# Fitting a nanobody to an ArsR-type protein

The binder covers a mostly helical surface on its target, a bacterial HTH ArsR-type domain-containing protein. Part of that surface lies early in the chain, where nonpolar side chains sit beside acidic ones. The rest runs along a leucine-rich helix and into the C-terminal tail.

Target sequence: MESPLHRFKAEFFKALGHPVRLAILDALREGEMSVGRLAEELGLEQPSISQQLSVLRQRGFVETRKEGTSIYYRTADPKVYAFLDLGRAIFERQLKTQSDLLSELQESSPQS

Starting nanobody (VHH): QVQLQESGGGLVQPGGSLRLSCAASGFTIRYFYLSWVRQAPGEGREWVSSITSIGGSTYYADSVKGRFTIARDNVKNTLYLLMDSLKSDDTAVYYCARAFDFIFSPEYTYWGQGTQVTVSS

The two are predicted to dock like this:
């Protein structure tokens, strides 16, 4: 049986290990947004955004606030951004290596 | 809908300069990794430059470092590539690309139509 702390850390990283969920958190950095606003900002469909928000909410990364018939999402603990910023710094050191690999593996045709 | 539209290519002499633009619609570019990728005739794609989301760190292929500058205008929702000291080896179709991460989820990567850059005397 793994320690409870190791299991918590694993689930924490799994929740953040999705590009759409990271983009949602970045969009919420300066304030709350509705699902519709998030979909517009990220160029995704509302059901897709709602699905990712459900994961973030279940894991305690976002909270909701109701105002009339509208529901707004916000980051539950802004300390998550300090963590994400450090992860980004680590990733940026690796970017040159990843770019070289991409150039060797790419397909010839553009995709939309 | 998500769209990327490149412009600003053309014919230029060696040593010349161009500014490419990539106008984005249907999403806000600030939240994405953005890249320029080029393809010369009969060759595979070559990564040129990237700018990261939010913080805006910039990265360049060795072949263009010091000559090209990637930039983002969040107000105009537009990505740029400023190209100086152009060489014949820079002749290619230039594409912009949008991703949530640099290479992590290809199904979320969108490409523009491309703009031709030709460097010849």
């Amino acid at each position: 049986m793994e320690s409870p702390l190791h299991r918590f850390k694993a689930e924490f990283f799994k929740a953040l290990g999705h590009p759409v969920r990271l983009a949602i958190l970045d969009a919420l950095r300066e304030g709350e947004m509705s699902v519709g606003r998030l979909a517009e900002e990220l160029g995704l469909e509302q059901p897709s955004i709602s699905q990712q928000l459900s994961v973030l909410r279940q894991r305690g990364f976002v909270e909701t606030r109701k105002e009339g018939t509208s529901i707004y999402y916000r980051t539950a603990d802004p300390k998550v951004y300090a963590f994400l910023d450090l992860g980004r710094a680590i990733f940026e050191r690796q970017l040159k290596t990843q770019s070289d690999l991409l150039s060797e593996l790419q397909e010839s045709s553009p995709q939309s | 809908q998500v769209q990327l539209q490149e412009s600003g290519g053309g014919l230029v002499q060696p040593g010349g300069s161009l500014r490419l633009s990539c106008a984005a619609s249907g999403f806000t570019i600030r939240y994405f990794y953005l890249s320029w990728v080029r393809q010369a005739p009969g060759e595979g794609r070559e990564w040129v430059s990237s700018i990261t989301s939010i913080g805006g760190s910039t990265y360049y292929a060795d072949s263009v470092k010091g000559r090209f500058t990637i930039a983002r205008d969040n107000v105009k929702n537009t990505l740029y590539l400023l190209m100086d000291s152009l060489k014949s080896d820079d002749t290619a179709v230039y594409y912009c690309a949008r991703a949530f991460d640099f290479i992590f989820s290809p199904e979320y990567t969108y490409w523009g139509q491309g703009t031709q850059v030709t460097v010849s005397s």

Every structure and effect described here comes from computational prediction, not measurement. Each step is compared with the working design, the best so far. Swaps are always in the binder, and numbering is sequential along each chain.

## 1. F100S

Phe100, in the CDR3 loop, rests against target Pro19, Val20, Ala23 and Leu44. Would F100S improve the working design? No, a large setback is predicted, and Phe100 stays. The variant cannot be placed reliably on the target. A small, polar serine probably leaves this hydrophobic patch uncovered.

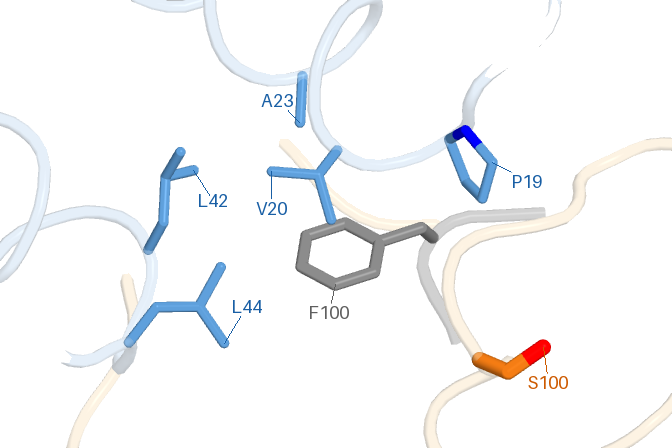
F100S laid onto the earlier pose, with the old side chain gray, the new one orange, and target Pro19, Val20, Ala23, Leu42 and Leu44 blue. Dashes in these pictures mark polar contacts in a single prediction; the text follows the consensus of the predictions, so the two can differ.

## 2. S53P

Ser53 in CDR2 grazes target Asp26 and Arg88. Is S53P likely to strengthen binding? Yes, stronger binding is predicted, and the swap is kept. Proline makes the same faint contacts, so the benefit may come from its ring restraining the loop.

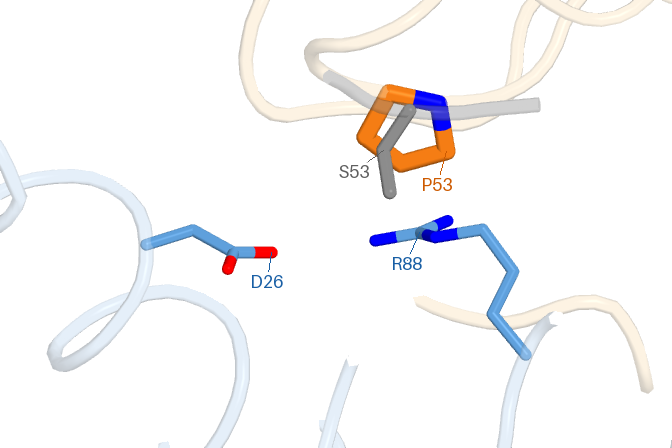
S53P beside target Asp26 and Arg88.

## 3. G26V

Gly26 in CDR1 lightly brushes target Glu40 and Gly43. Would G26V leave binding unaffected? No, predicted binding drops, so glycine stays. Valine brushes the same residues, while binder Ile103 gains contact with target Leu101. The loop may need a backbone shape that glycine adopts more easily.

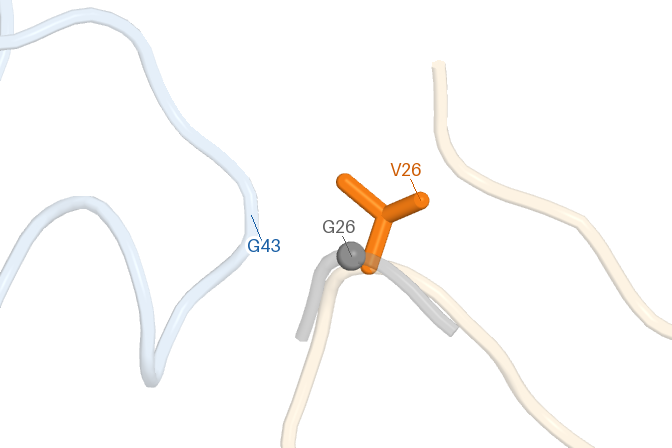
G26V near target Gly43.

## 4. F102W/I103E

In CDR3, Phe102 leans on target Phe91, while Ile103 has no consistent partner. Would one anticipate weaker binding from F102W/I103E? Yes, much weaker binding is predicted, and neither swap is kept. No dependable bound arrangement emerges. A larger ring could crowd this hydrophobic region and a charge could be costly to bury, but their effects cannot be separated.

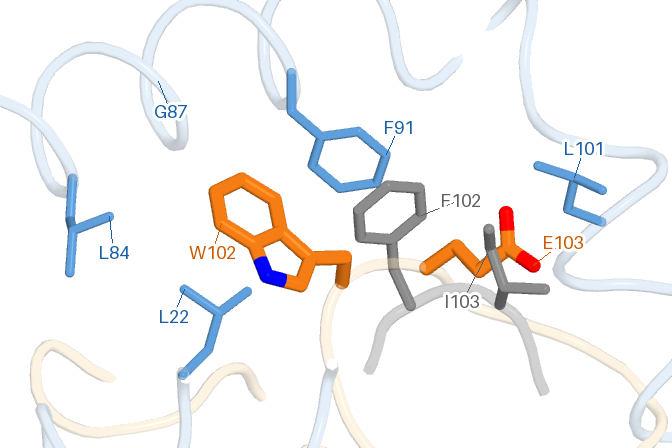
F102W/I103E laid onto the earlier pose, with target Leu22, Leu84, Gly87, Phe91 and Leu101.

## 5. F104L

Phe104 in CDR3 lies against target Leu102. Does the F104L variant bind more tightly? Yes, it is predicted to, and it becomes the working design. Leucine only skims target Leu105 and Ser108, but binder Ile103 now meets target Leu105, and binder Tyr108 meets target Pro19. The smaller side chain may let its neighbours settle closer.

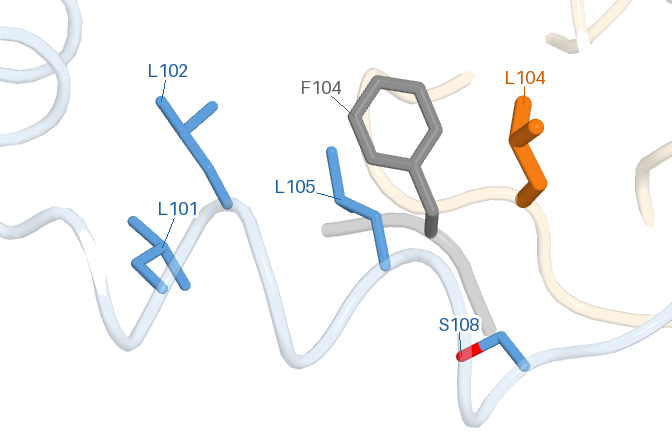
F104L among target Leu101, Leu102, Leu105 and Ser108.

## 6. F100M

Binder Phe100 covers target Pro19, Val20, Ala23 and Leu44. Is F100M expected to enhance or reduce affinity? It is expected to reduce it, and is set aside. Methionine keeps these contacts except Ala23, while binder Trp47 picks up target Ser99. Together with the serine result, this suggests that a hydrophobic chain helps but a broad, rigid ring fits better.

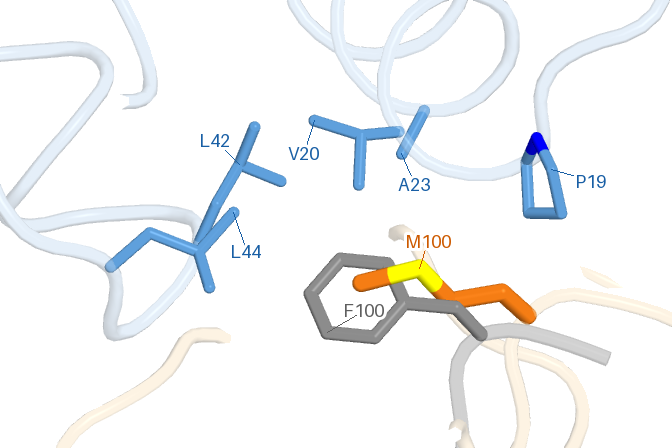
F100M against target Pro19, Val20, Ala23, Leu42 and Leu44.

## 7. Y108K

Tyr108 in CDR3 touches target Pro19. Would Y108K give a better design? No, the prediction is a lateral move, so tyrosine remains. Lysine finds no lasting partner, and binder Trp47 gains contact with target Ser99. The tyrosine contact seems to contribute little in this design.

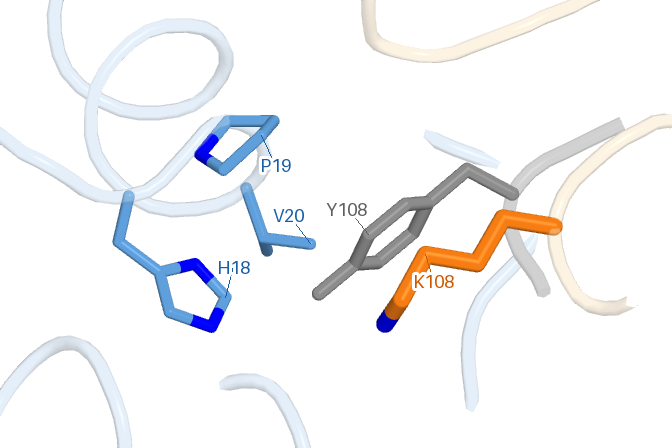
Y108K near target His18, Pro19 and Val20.

## 8. S105T

Ser105 in CDR3 has no regular contact with the target. Is S105T likely to strengthen binding? No, it is predicted to be neutral, and is not adopted. Threonine also lacks a steady partner, so its extra methyl group probably has little to act on.

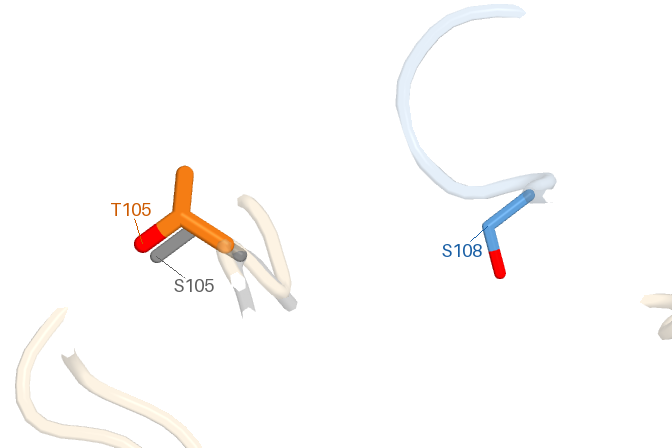
S105T with target Ser108.

## 9. R30K/I103F

Arg30 in CDR1 forms a salt bridge with target Glu30, and Ile103 in CDR3 sits on target Leu105. Is it true that R30K/I103F would leave binding unaffected? No, computed binding rises, and both swaps carry forward.

Lys30 only just reaches target Glu30 here, while Phe103 presses against target Phe91 and Leu102. Binder Trp47 and Tyr108 add contacts with target Ser99 and His18, respectively. An aromatic ring on a hydrophobic helix is a plausible cause, but this step cannot divide the credit.

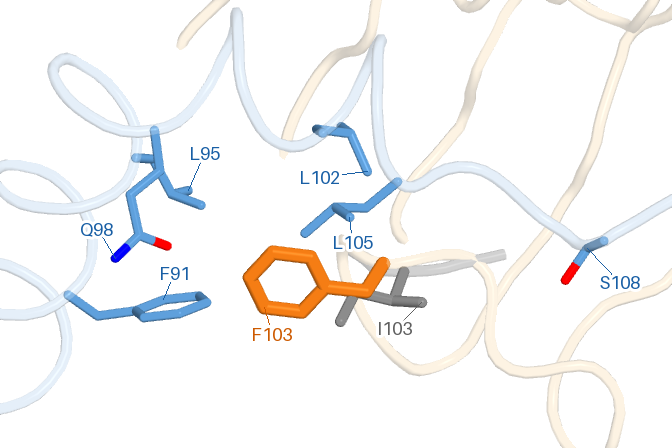
I103F among target Phe91, Leu95, Gln98, Leu102, Leu105 and Ser108.

## 10. L104F

Binder Leu104 now rests on target Gln106. Should L104F be expected to bind less well than the working design? Yes, weaker binding is anticipated, and leucine stays. The restored ring contacts target Leu105 instead. As in step 5, its bulk may hinder the fit of the surrounding loop.

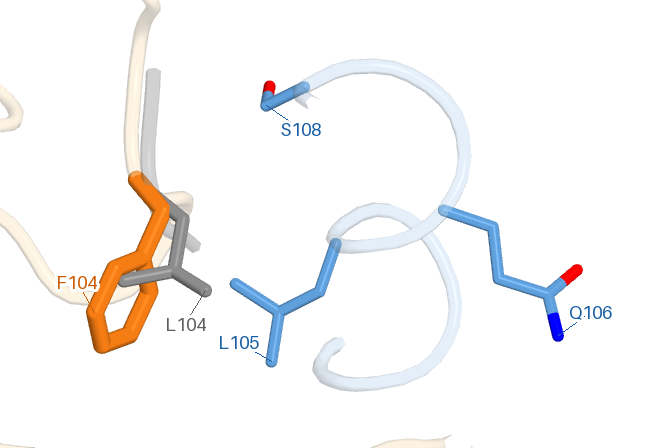
L104F beside target Leu105, Gln106 and Ser108.

## 11. A99S

Ala99, at the start of CDR3, makes no sustained target contact. Does the A99S variant bind more tightly? Yes, modelled binding is tighter, and the swap joins the working design. The new serine has no steady target partner either, but framework Trp47 shifts from target Ser99 to Leu105. An indirect effect on loop shape is possible, though the contacts do not establish one.

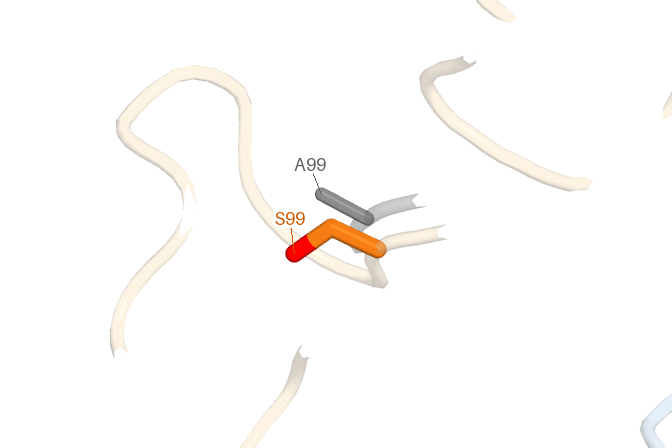
A99S, with no target residue close enough to draw.

## 12. T28S

Thr28 in CDR1 nestles against target Glu41 and hydrogen-bonds to it, including backbone to backbone. Is T28S expected to raise or lower affinity? Neither is expected, so threonine is retained. Serine preserves these interactions, suggesting that the methyl group is dispensable. Elsewhere, binder Tyr59 gains a hydrogen bond to target Glu92, and binder Asp101 loses contact with target Pro19.

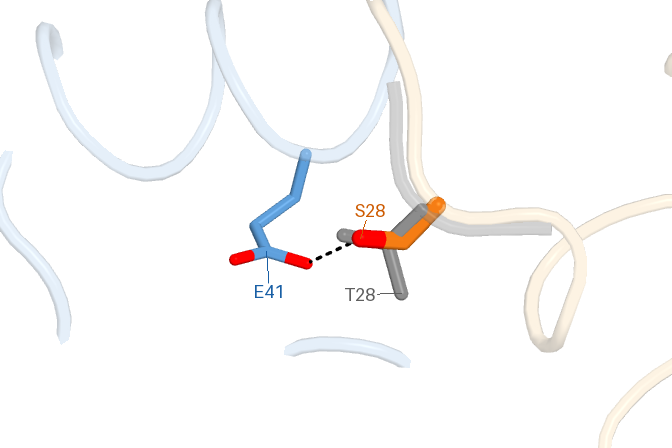
T28S at target Glu41.

## 13. L104Y

Binder Leu104 now makes only glancing contact with target Ser108. Would L104Y improve the working design? No, it is a predicted setback and is dropped. Tyrosine grazes target Ser109, and binder Trp47 loses target Leu105. Like phenylalanine, it may be too bulky for this part of CDR3.

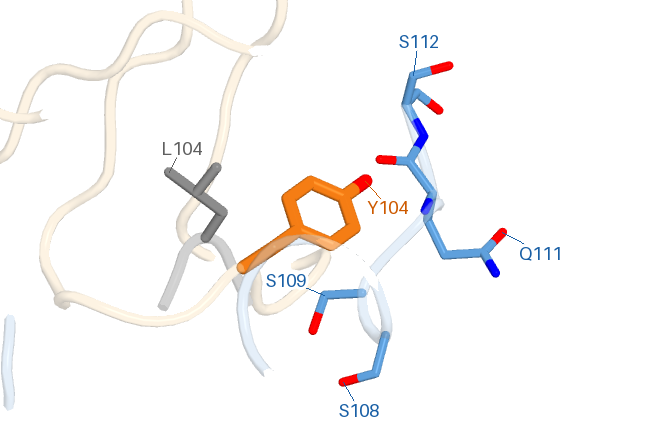
L104Y near target Ser108, Ser109, Gln111 and Ser112.

## 14. Y31M

Tyr31 in CDR1 spans target Asp26, Ala27, Glu41 and Leu42. Is Y31M likely to strengthen binding? No, it is predicted to weaken it, and tyrosine stays. Methionine keeps these partners except Glu41. Binder Phe27 also loses target Leu42, and binder Lys30 loses the salt bridge it has by now formed with target Glu30. Tyrosine's ring and hydroxyl may suit this mixed nonpolar and acidic surface while bracing the loop.

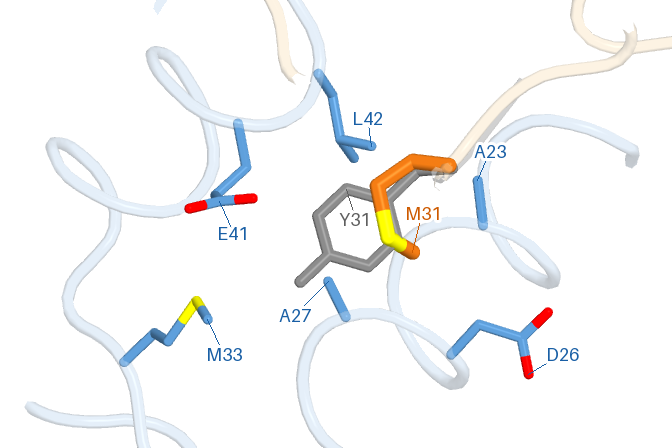
Y31M among target Ala23, Asp26, Ala27, Met33, Glu41 and Leu42.

## 15. T28S/K30R

In CDR1, Thr28 hydrogen-bonds to target Glu41, and Lys30 pairs with target Glu30. Would T28S/K30R leave binding unaffected? Yes, predicted binding is essentially the same, and the working design stands. Serine keeps the Glu41 interactions, arginine holds no consistent contact, and binder Tyr59 gains a hydrogen bond to target Glu92.

Since T28S alone is also neutral, the choice between lysine and arginine seems to matter little. That points indirectly to I103F as the useful swap in step 9.

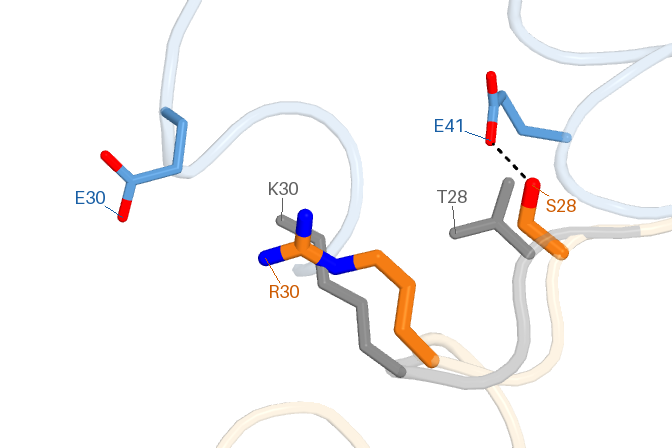
T28S/K30R with target Glu30 and Glu41.

## 16. F32L

Phe32 in CDR1 abuts target Leu42. Would one anticipate weaker binding from F32L? No, comparable binding is expected, and phenylalanine remains. Leucine scarcely reaches Leu42, and binder Asp101 loses target Pro19. However, binder Arg98 gains a hydrogen bond to the backbone of target Leu42, which may compensate.

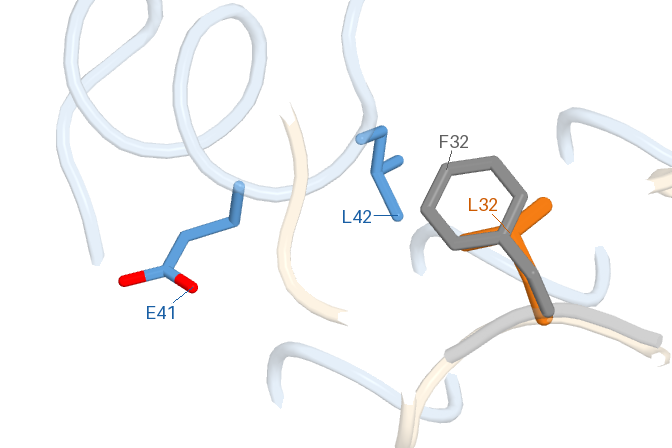
F32L beside target Glu41 and Leu42.

## 17. G26P

Binder Gly26 lies just within reach of target Glu40 and Gly43. Does the G26P variant bind more tightly? No, computed binding is weaker, so glycine stays. Proline skims only Glu40. Binder Arg45 gains target Gln106, but binder Phe27, Trp47 and Asp101 lose target Leu42, Leu105 and Pro19, respectively. Proline and valine both restrict the backbone, which suggests that this position needs glycine's freedom.

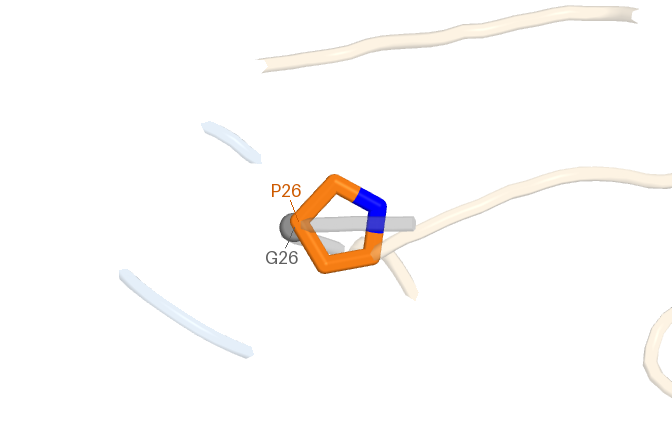
G26P, with no target residue near enough to show.

## 18. I54F

Ile54 in CDR2 sits against target Asp26. Is I54F expected to enhance or reduce affinity? A reduction is expected, and isoleucine is kept. Phenylalanine still touches Asp26, but binder Tyr31 no longer does. Binder Tyr59 loses its packing against target Glu92, and binder Trp47 trades target Leu105 for Ser99. The larger ring may nudge the binder out of position.

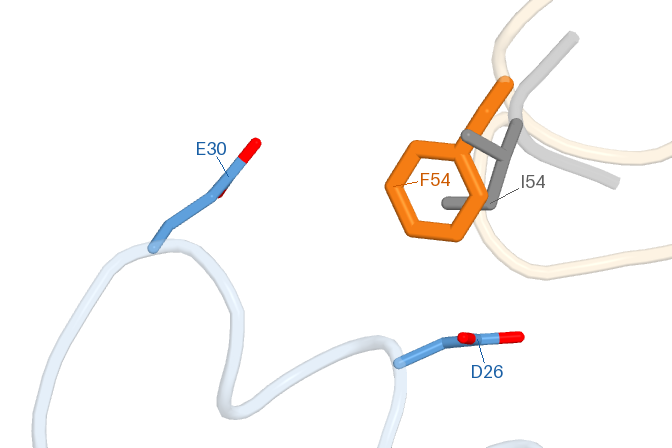
I54F near target Asp26 and Glu30.

## The resulting design

The best design overall carries R30K/S53P/A99S/I103F/F104L. It is predicted to bind far better than the start, and its interface is modelled with confidence.

Final sequence: QVQLQESGGGLVQPGGSLRLSCAASGFTIKYFYLSWVRQAPGEGREWVSSITPIGGSTYYADSVKGRFTIARDNVKNTLYLLMDSLKSDDTAVYYCARSFDFFLSPEYTYWGQGTQVTVSS

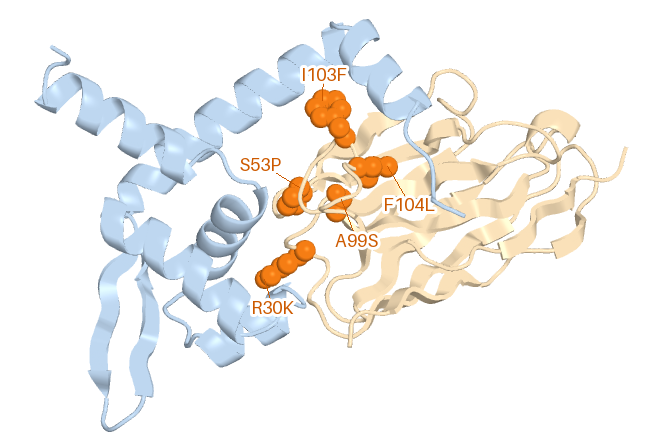
The whole final complex, with the target pale blue, the binder pale orange, and side chains that differ from the start as orange spheres.

## What this target wants from a binder

The predictions favor aromatic CDR3 side chains on two hydrophobic patches. Binder Phe100 covers the patch around target Pro19, Val20 and Ala23, while binder Phe102 and Phe103 meet the helix bearing target Phe91 and Leu105. Framework Trp47 joins them along that helix.

At the acidic edge, they favor binder Tyr31 across target Asp26, Ala27, Glu41 and Leu42, and isoleucine over phenylalanine at binder position 54. Threonine or serine at binder position 28 can hydrogen-bond to target Glu41, and either lysine or arginine serves at position 30.

Binder residues with little direct contact matter too, probably through loop shape: Gly26, Pro53, Ser99 and Leu104 are all preferred. Binder positions 32, 105 and 108 tolerate the swaps tried.

The predictions argue against removing the binder's rings at 31 or 100, constraining position 26, placing aromatic bulk at 54 or 104, and combining tryptophan at 102 with glutamate at 103.